The target is a toxin from Piscirickettsia salmonis.

Target sequence: MHIEWSEEKNKKLKAERGFSFEDVVAAISLGKLLDNRAHPNPEYQHQNIAVVNIEGYAVMVPYVTKEDGTLFLKTAYPSRKATKHYLGEGDD

Starting nanobody, numbered sequentially along the chain: QVQLVESGGGLVQPGGSLRLSCVASGFTFKRSPQRIEGWFRQAPGKEREGLSLISFDPGGRTSYSDSVKGRFTISRDNAKNTVYLQMNSLKPEDTAVYYCVAYIFIDGSTNEYWGQGTQVTVSS

A model of the two together, with the target as the first chain:
């Protein structure tokens, strides 16, 4: 599996959201992928969104597939709506 | 060259325990790269399944698949550059080849390394 990202973006994720693209790789490796779908906005051609369970939270991961098959992760953000939808009991 | 060597596999009865070891060598980086190490398994005719991962940093974070959480425990001895998987309450469904894996992250790119695997057979 070949996964890439911007290190500058990853540093921002760690600083602002407390998780990283490395956490996304780990979650996928452990079978924590909840869903994988095309981006709903047609302006974002070739983008898909992976939904991964990180520590009980659904994290949305927009990505593109490069011509060589490498997945390039664009960003990652937790979603309370997605957490409630995919993981159920979203009291908090 | 990064090399991973597993040991500790074998035949065990249901309900038994085994401890797998993975010794890593060949890290030539001037500073330790960020990395995650752990274990996968593959039973005949099935896809590889991730079991547990541990991050390299001191106090390293651990993660488990739902299939083994509560029965398997990952740990690391940094002085020996060794990652362990303690497997308890083994079931016939745990029969597989177990692989050690390392994900090394350099400049926003993932590099993965695999051991040769060790057979675990759970049978009465």
């Amino acid at each position: 599996m070949h996964i890439e990202w911007s290190e500058e973006k990853n540093k921002k994720l760690k600083a602002e959201r407390g998780f990283s693209f490395e956490d996304v790789v780990a979650a996928i490796s452990l079978g924590k992928l909840l869903d994988n779908r095309a981006h709903p906005n047609p302006e974002y051609q070739h983008q898909n969104i992976a939904v991964v369970n990180i520590e009980g939270y659904a994290v949305m991961v927009p990505y593109v597939t490069k011509e060589d098959g490498t997945l390039f992760l664009k960003t990652a953000y937790p979603s309370r709506k997605a957490t409630k939808h995919y993981l159920g009991e979203g009291d908090d | 060259q990064v090399q991973l060597v597993e040991s500790g596999g074998g035949l065990v009865q249901p309900g038994g325990s085994l401890r797998l070891s993975c010794v890593a060598s060949g890290f030539t980086f001037k500073r330790s790269p960020q990395r995650i190490e752990g274990w996968f398994r593959q039973a005949p005719g099935k896809e590889r399944e991730g079991l547990s991962l541990i991050s390299f940093d001191p106090g390293g974070r651990t993660s488990y698949s739902d299939s083994v959480k509560g029965r398997f425990t990952i740990s690391r001895d940094n002085a020996k550059n060794t990652v362990y998987l303690q497997m308890n309450s083994l079931k016939p469904e745990d029969t597989a080849v177990y692989y050690c894996v390392a994900y090394i992250f350099i400049d926003g790119s993932t590099n993965e390394y695999w051991g040769q695997g060790t057979q675990v057979t759970v049978s009465s």

All structures and binding changes described here are computational predictions, not experimental observations.

The first candidate carries D107G and S109K in the binder's CDR3, where D107 grazes target E7 and S109 grazes target I3 and E4. Its predicted affinity is higher than that of the starting design. K109 packs against target E4, while G107 brushes target W5 and E7. Trading a negative charge for a positive one probably suits this acidic stretch, though neither mutation is tested alone. Both are carried forward.

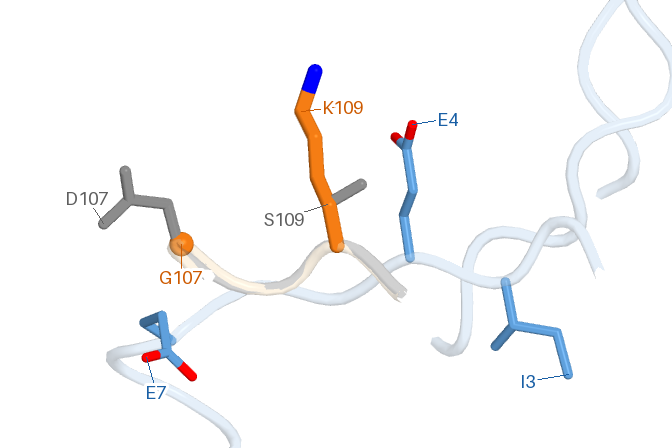
D107G and S109K beside target I3, E4 and E7, with old side chains gray, new ones orange and target residues blue. Here and below, any dashes link polar atoms that lie close in one sampled model; some don't hold up in repeat predictions, and the text doesn't count them.

Next come Y103L and I106L in CDR3. Y103 packs against and hydrogen-bonds to target S29, while I106 has no lasting contact. Affinity is estimated to be lower than that of the best design so far. L103 only skims target V25 and S29, and L106 stays free, suggesting that tyrosine's reach and hydroxyl are missed.

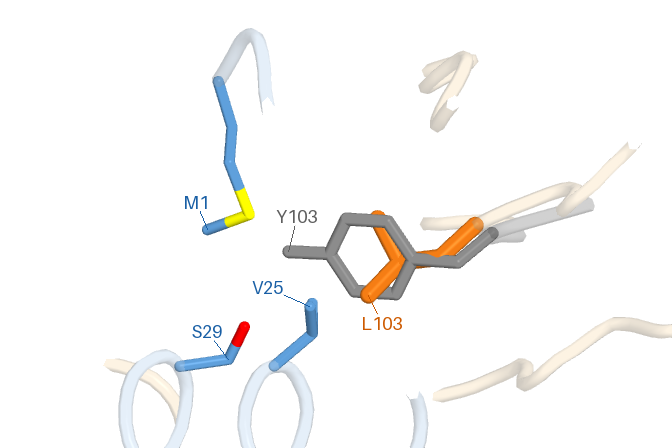
Y103L near target M1, V25 and S29.

F105R and T110I alter two CDR3 residues. F105 rests on target W5, E22 and V25; T110 packs against target I3 and W5 and hydrogen-bonds to the backbone of M1 and I3. With this pair, the binder is predicted to bind far more loosely. R105 forms a salt bridge with target E7 but leaves E22 and V25, and binder G108 loses its backbone bond to target W5. I110 keeps the packing and backbone pairing without the hydroxyl's bonds. The new salt bridge apparently cannot cover these losses.

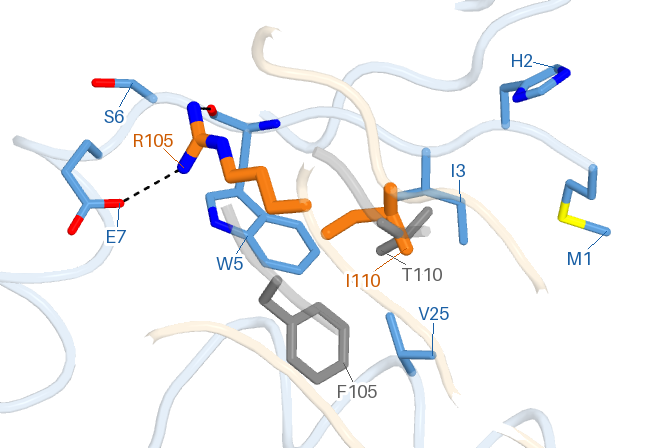
F105R and T110I among target M1, I3, W5, E7 and V25.

G107S and T110L replace a glycine that brushes target W5 and E7 and the threonine bonded to target M1 and I3. Modelled affinity falls below that of the best design so far. S107 makes no stable contact, L110 packs against target I3 and V25, and binder F105 shifts from target E22 and V25 toward E7. The substitutions may unsettle that ring.

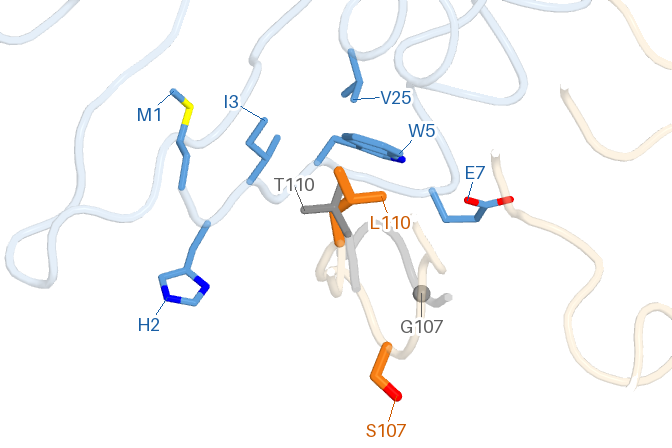
G107S and T110L near target I3, W5, E7 and V25.

R61N changes the CDR2 arginine that forms a salt bridge with target D23, and F105H changes the ring lying on target W5, E22 and V25. Estimated affinity is far lower. N61 hardly reaches D23, and H105 hydrogen-bonds to target W5 and E7 while leaving E22 and V25. Losing both a charge pair and nonpolar packing is the likely cost.

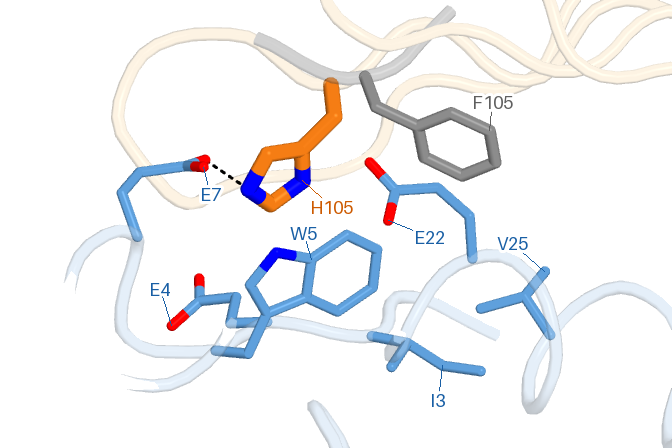
F105H with target E4, W5, E7, E22 and V25.

Another candidate combines T110L with E112N. Both original residues hydrogen-bond to the backbone of target M1, and T110 also engages target I3 and W5. This binder is expected to hold the target more loosely. N112 keeps its bond, but L110 has no hydroxyl and exchanges W5 packing for target V25, which may explain the drop.

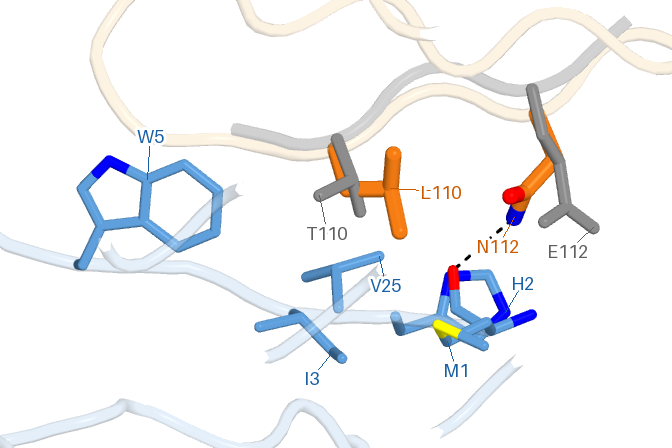
T110L and E112N beside target M1, I3, W5 and V25.

F105Y adds a hydroxyl to the ring on target W5, E22 and V25, while E112R reverses the charge of a residue bonded to target M1. Computed affinity is far below that of the best design so far. Y105 only grazes W5, R112 finds no steady partner, and binder G108 loses its backbone bond. The site around position 105 may have little room for an added polar group.

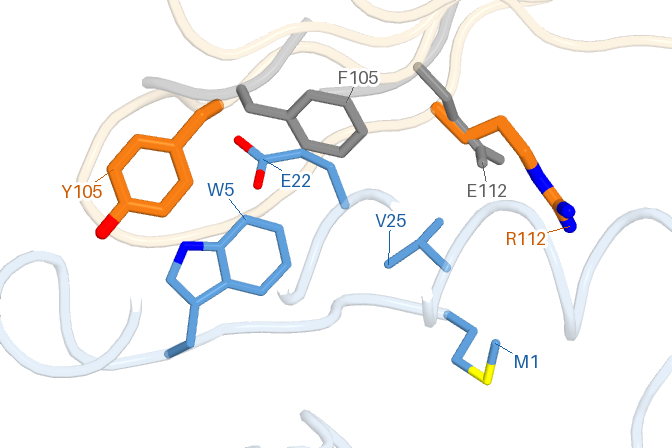
F105Y and E112R near target M1, W5, E22 and V25.

G108F and T110V change the residues whose backbones pair with target W5 and I3, respectively. Affinity is estimated to be much lower. The binder cannot be placed reliably, so no contacts can explain the result, although a bulky ring replacing glycine could plausibly disturb the pairing.

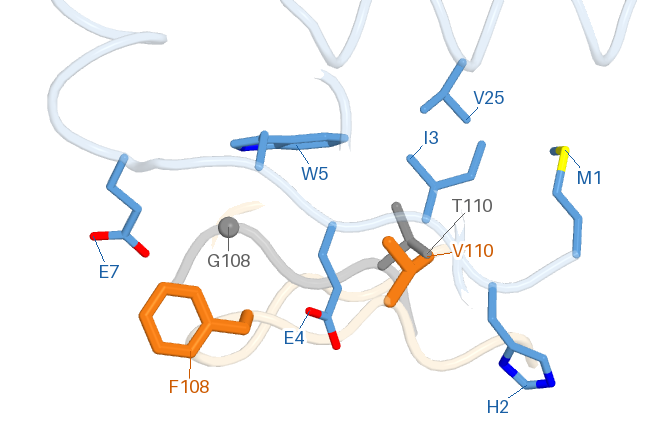
G108F and T110V with target I3, E4, W5 and E7.

G108N and T110Y revisit those backbone partners of target W5 and I3. Here the prediction is for far looser binding. Y110 keeps the backbone bond to I3 and packs against target H2, I3 and V25, but N108 loses the bond to W5. The loop may need a conformation that glycine adopts more easily than other residues.

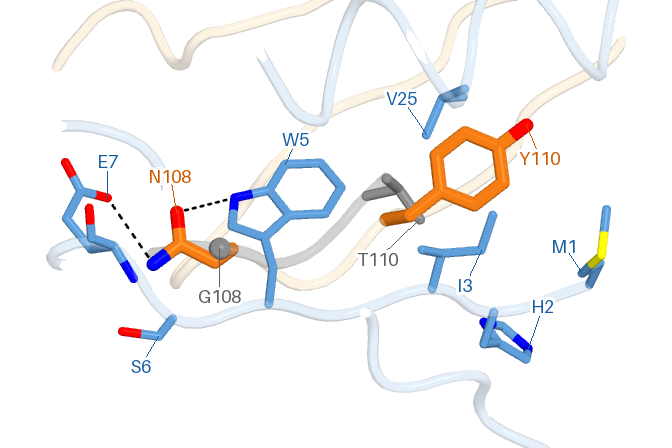
G108N and T110Y beside target H2, I3, W5 and V25.

R61K and F105N replace the partner of target D23 and the ring covering target W5, E22 and V25. Predicted affinity drops steeply from that of the best design so far. K61 forms salt bridges with target D23 and E55, whereas N105 retains only W5. Since charge pairing survives, the missing ring is the likelier cause.

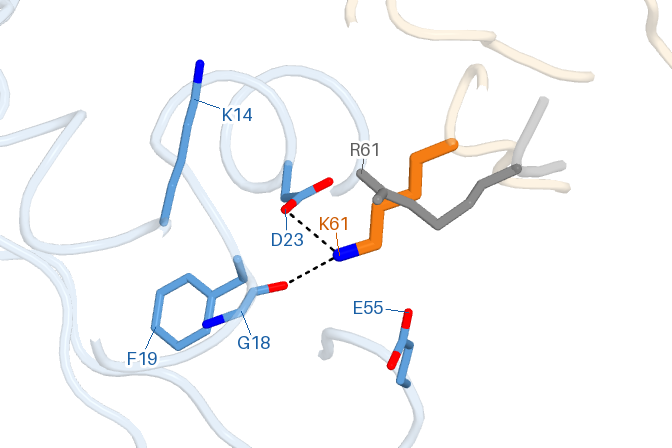
R61K among target K14, G18, F19, D23 and E55.

Y103T and F105R exchange two aromatic residues, one contacting target S29 and the other target W5, E22 and V25. The affinity estimate is far lower. No dependable binding arrangement emerges, so lost aromatic packing is only a plausible explanation.

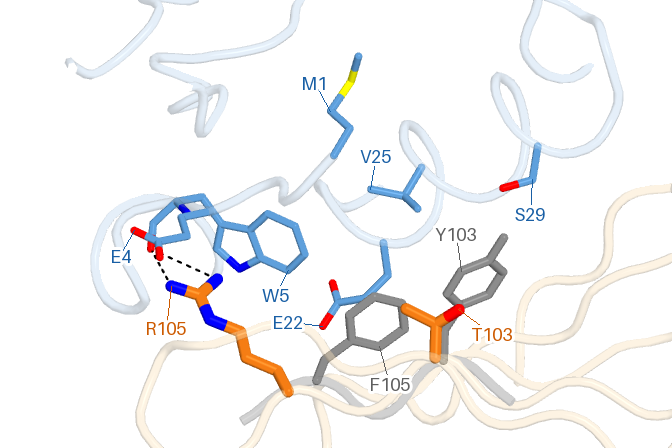
Y103T and F105R with target W5, E22, V25 and S29.

Y103Q and G108I alter the tyrosine bonded to target S29 and the glycine paired with target W5. This candidate is predicted to bind much more weakly. Its position on the target is uncertain, but isoleucine, which branches close to the backbone, may restrict the loop where glycine lets it bend.

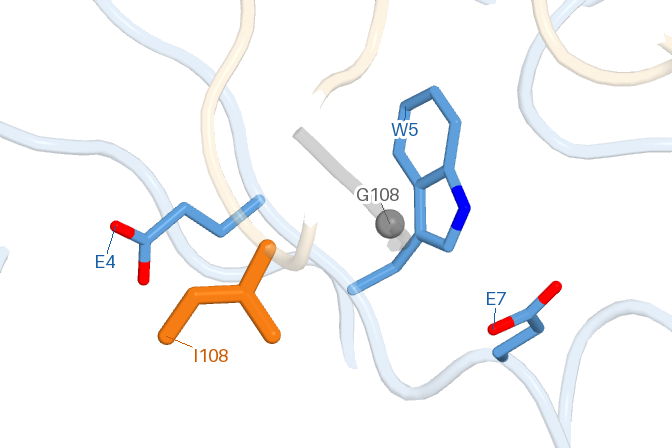
G108I near target E4, W5 and E7.

L53W and R61Q both lie in CDR2, where L53 sits against target A26 and L30 and R61 pairs with target D23. Modelled affinity is far lower than that of the best design so far. The complex is too uncertain to read contacts from. Tryptophan may crowd the target's helix, and neutral glutamine cannot form a salt bridge.

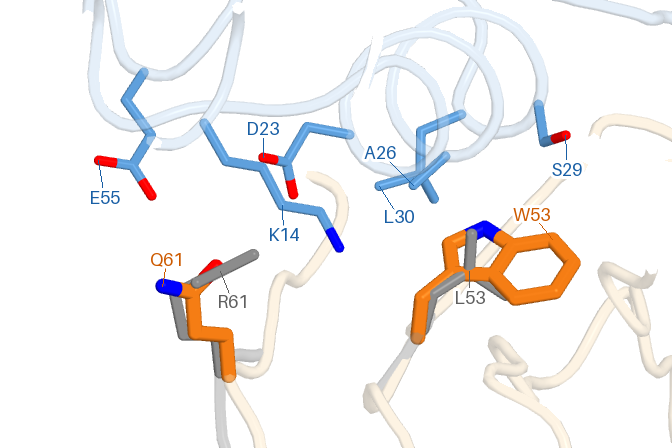
L53W and R61Q with target D23, A26, S29 and L30.

Y103L and T110L replace the hydroxyl-bearing residues bonded to target S29 and to target M1 and I3. Affinity is estimated to fall sharply. L103 only skims the surface, and L110 keeps its backbone pairing but packs against target V25 alone. Binder F40 also loses target S29, and binder E112 loses target M1, so the damage probably accumulates across both patches.

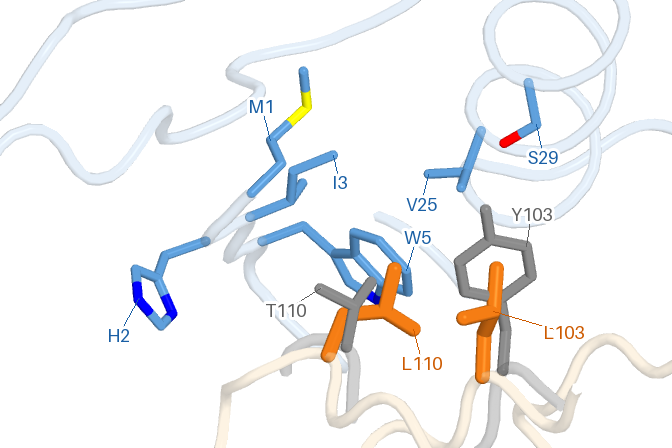
Y103L and T110L near target M1, I3, V25 and S29.

T110Y and E112I change both residues bonded to target M1, with T110 also holding target I3 and W5. This binder is expected to bind about as well as the best design so far, which stays in place. Both positions lose their hydrogen bonds, but Y110 lies across target I3, W5 and V25. Broader packing may compensate, so those bonds appear replaceable.

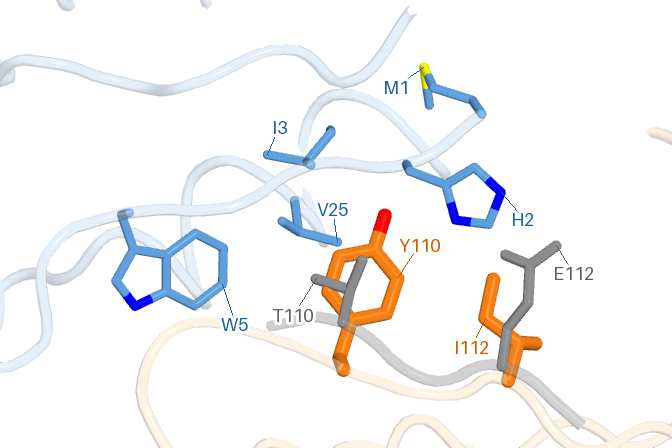
T110Y and E112I beside target M1, I3, W5 and V25.

F105R and G107Y replace the ring on target W5, E22 and V25 and the glycine brushing target W5 and E7. Computed affinity is much lower. R105 again leaves E22 and V25 for a salt bridge with E7, Y107 has no stable contact, and binder G108 loses its backbone bond. Arginine seems to draw the loop out of its fit.

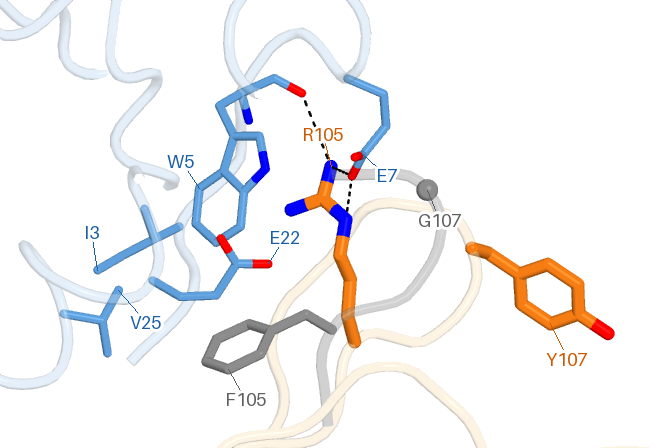
F105R and G107Y among target W5, E7, E22 and V25.

R31T in CDR1 and S55Y in CDR2 change residues with no lasting target contact. Affinity is estimated to be higher than that of the best design so far. T31 remains unengaged, while Y55 hydrogen-bonds to target D23, already the partner of binder R61. Tyrosine probably spans a gap that serine cannot, though R31T may also contribute. Both mutations are carried forward.

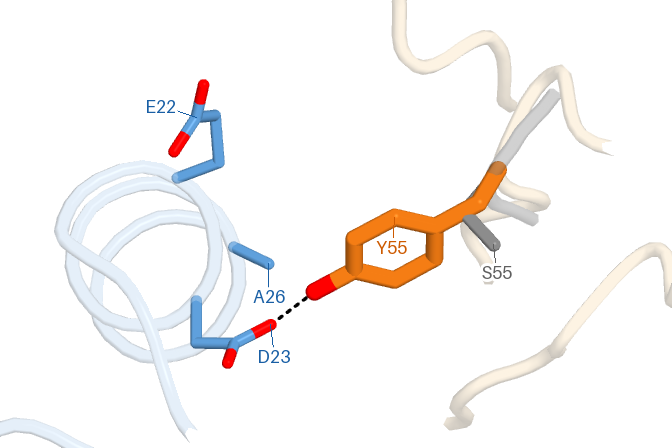
S55Y beside target E22, D23 and A26.

On this updated binder, E37V changes a CDR1 residue with no steady contact, and T110L changes the threonine that packs against and bonds to target I3. The pair is predicted to loosen binding. V37 gains no contact, and L110 retains only the backbone pairing. Leucine likely gives up the hydroxyl's bond without compensating packing.

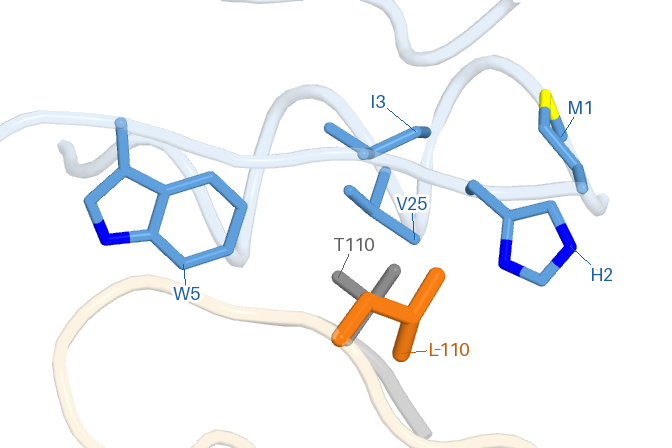
T110L near target M1, I3, W5 and V25.

The best design overall carries R31T, S55Y, D107G and S109K. Its predicted affinity is far higher than that of the starting nanobody, and its interface is modelled with confidence.

Final sequence: QVQLVESGGGLVQPGGSLRLSCVASGFTFKTSPQRIEGWFRQAPGKEREGLSLIYFDPGGRTSYSDSVKGRFTISRDNAKNTVYLQMNSLKPEDTAVYYCVAYIFIGGKTNEYWGQGTQVTVSS

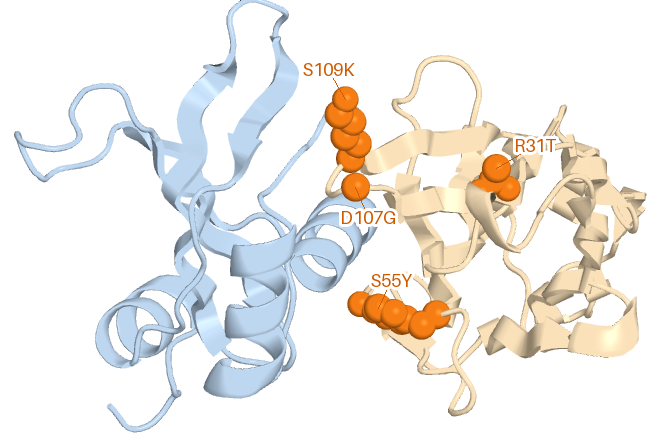
The final complex, with the target pale blue, the binder pale orange and the mutated side chains as orange spheres.

For this target, the predictions favor a binder that engages both the N-terminal stretch and the helix containing E22 to L30. Along the stretch, binder G108 and T110 pair with the backbone of target W5 and I3, while glycine at 107 and lysine at 109 together suit the acidic surroundings. A phenylalanine at 105 links target W5 to the helix. On that helix, the favored binder residues are tyrosine at 103 for target V25 and S29, leucine at 53 for target A26 and L30, and tyrosine at 55 plus a positive side chain at 61 for target D23. Framework F40 and Y64 add contacts with target S29 and K32.

Because mutations come in pairs, advice on single positions is inferred. Every candidate that replaces binder F105 or G108 is predicted to bind far more weakly, and the predictions also discourage shortening Y103, neutralizing R61, enlarging L53 or placing an aliphatic residue at 110. Tyrosine at 110 is tolerated alongside E112I, but brings no predicted gain.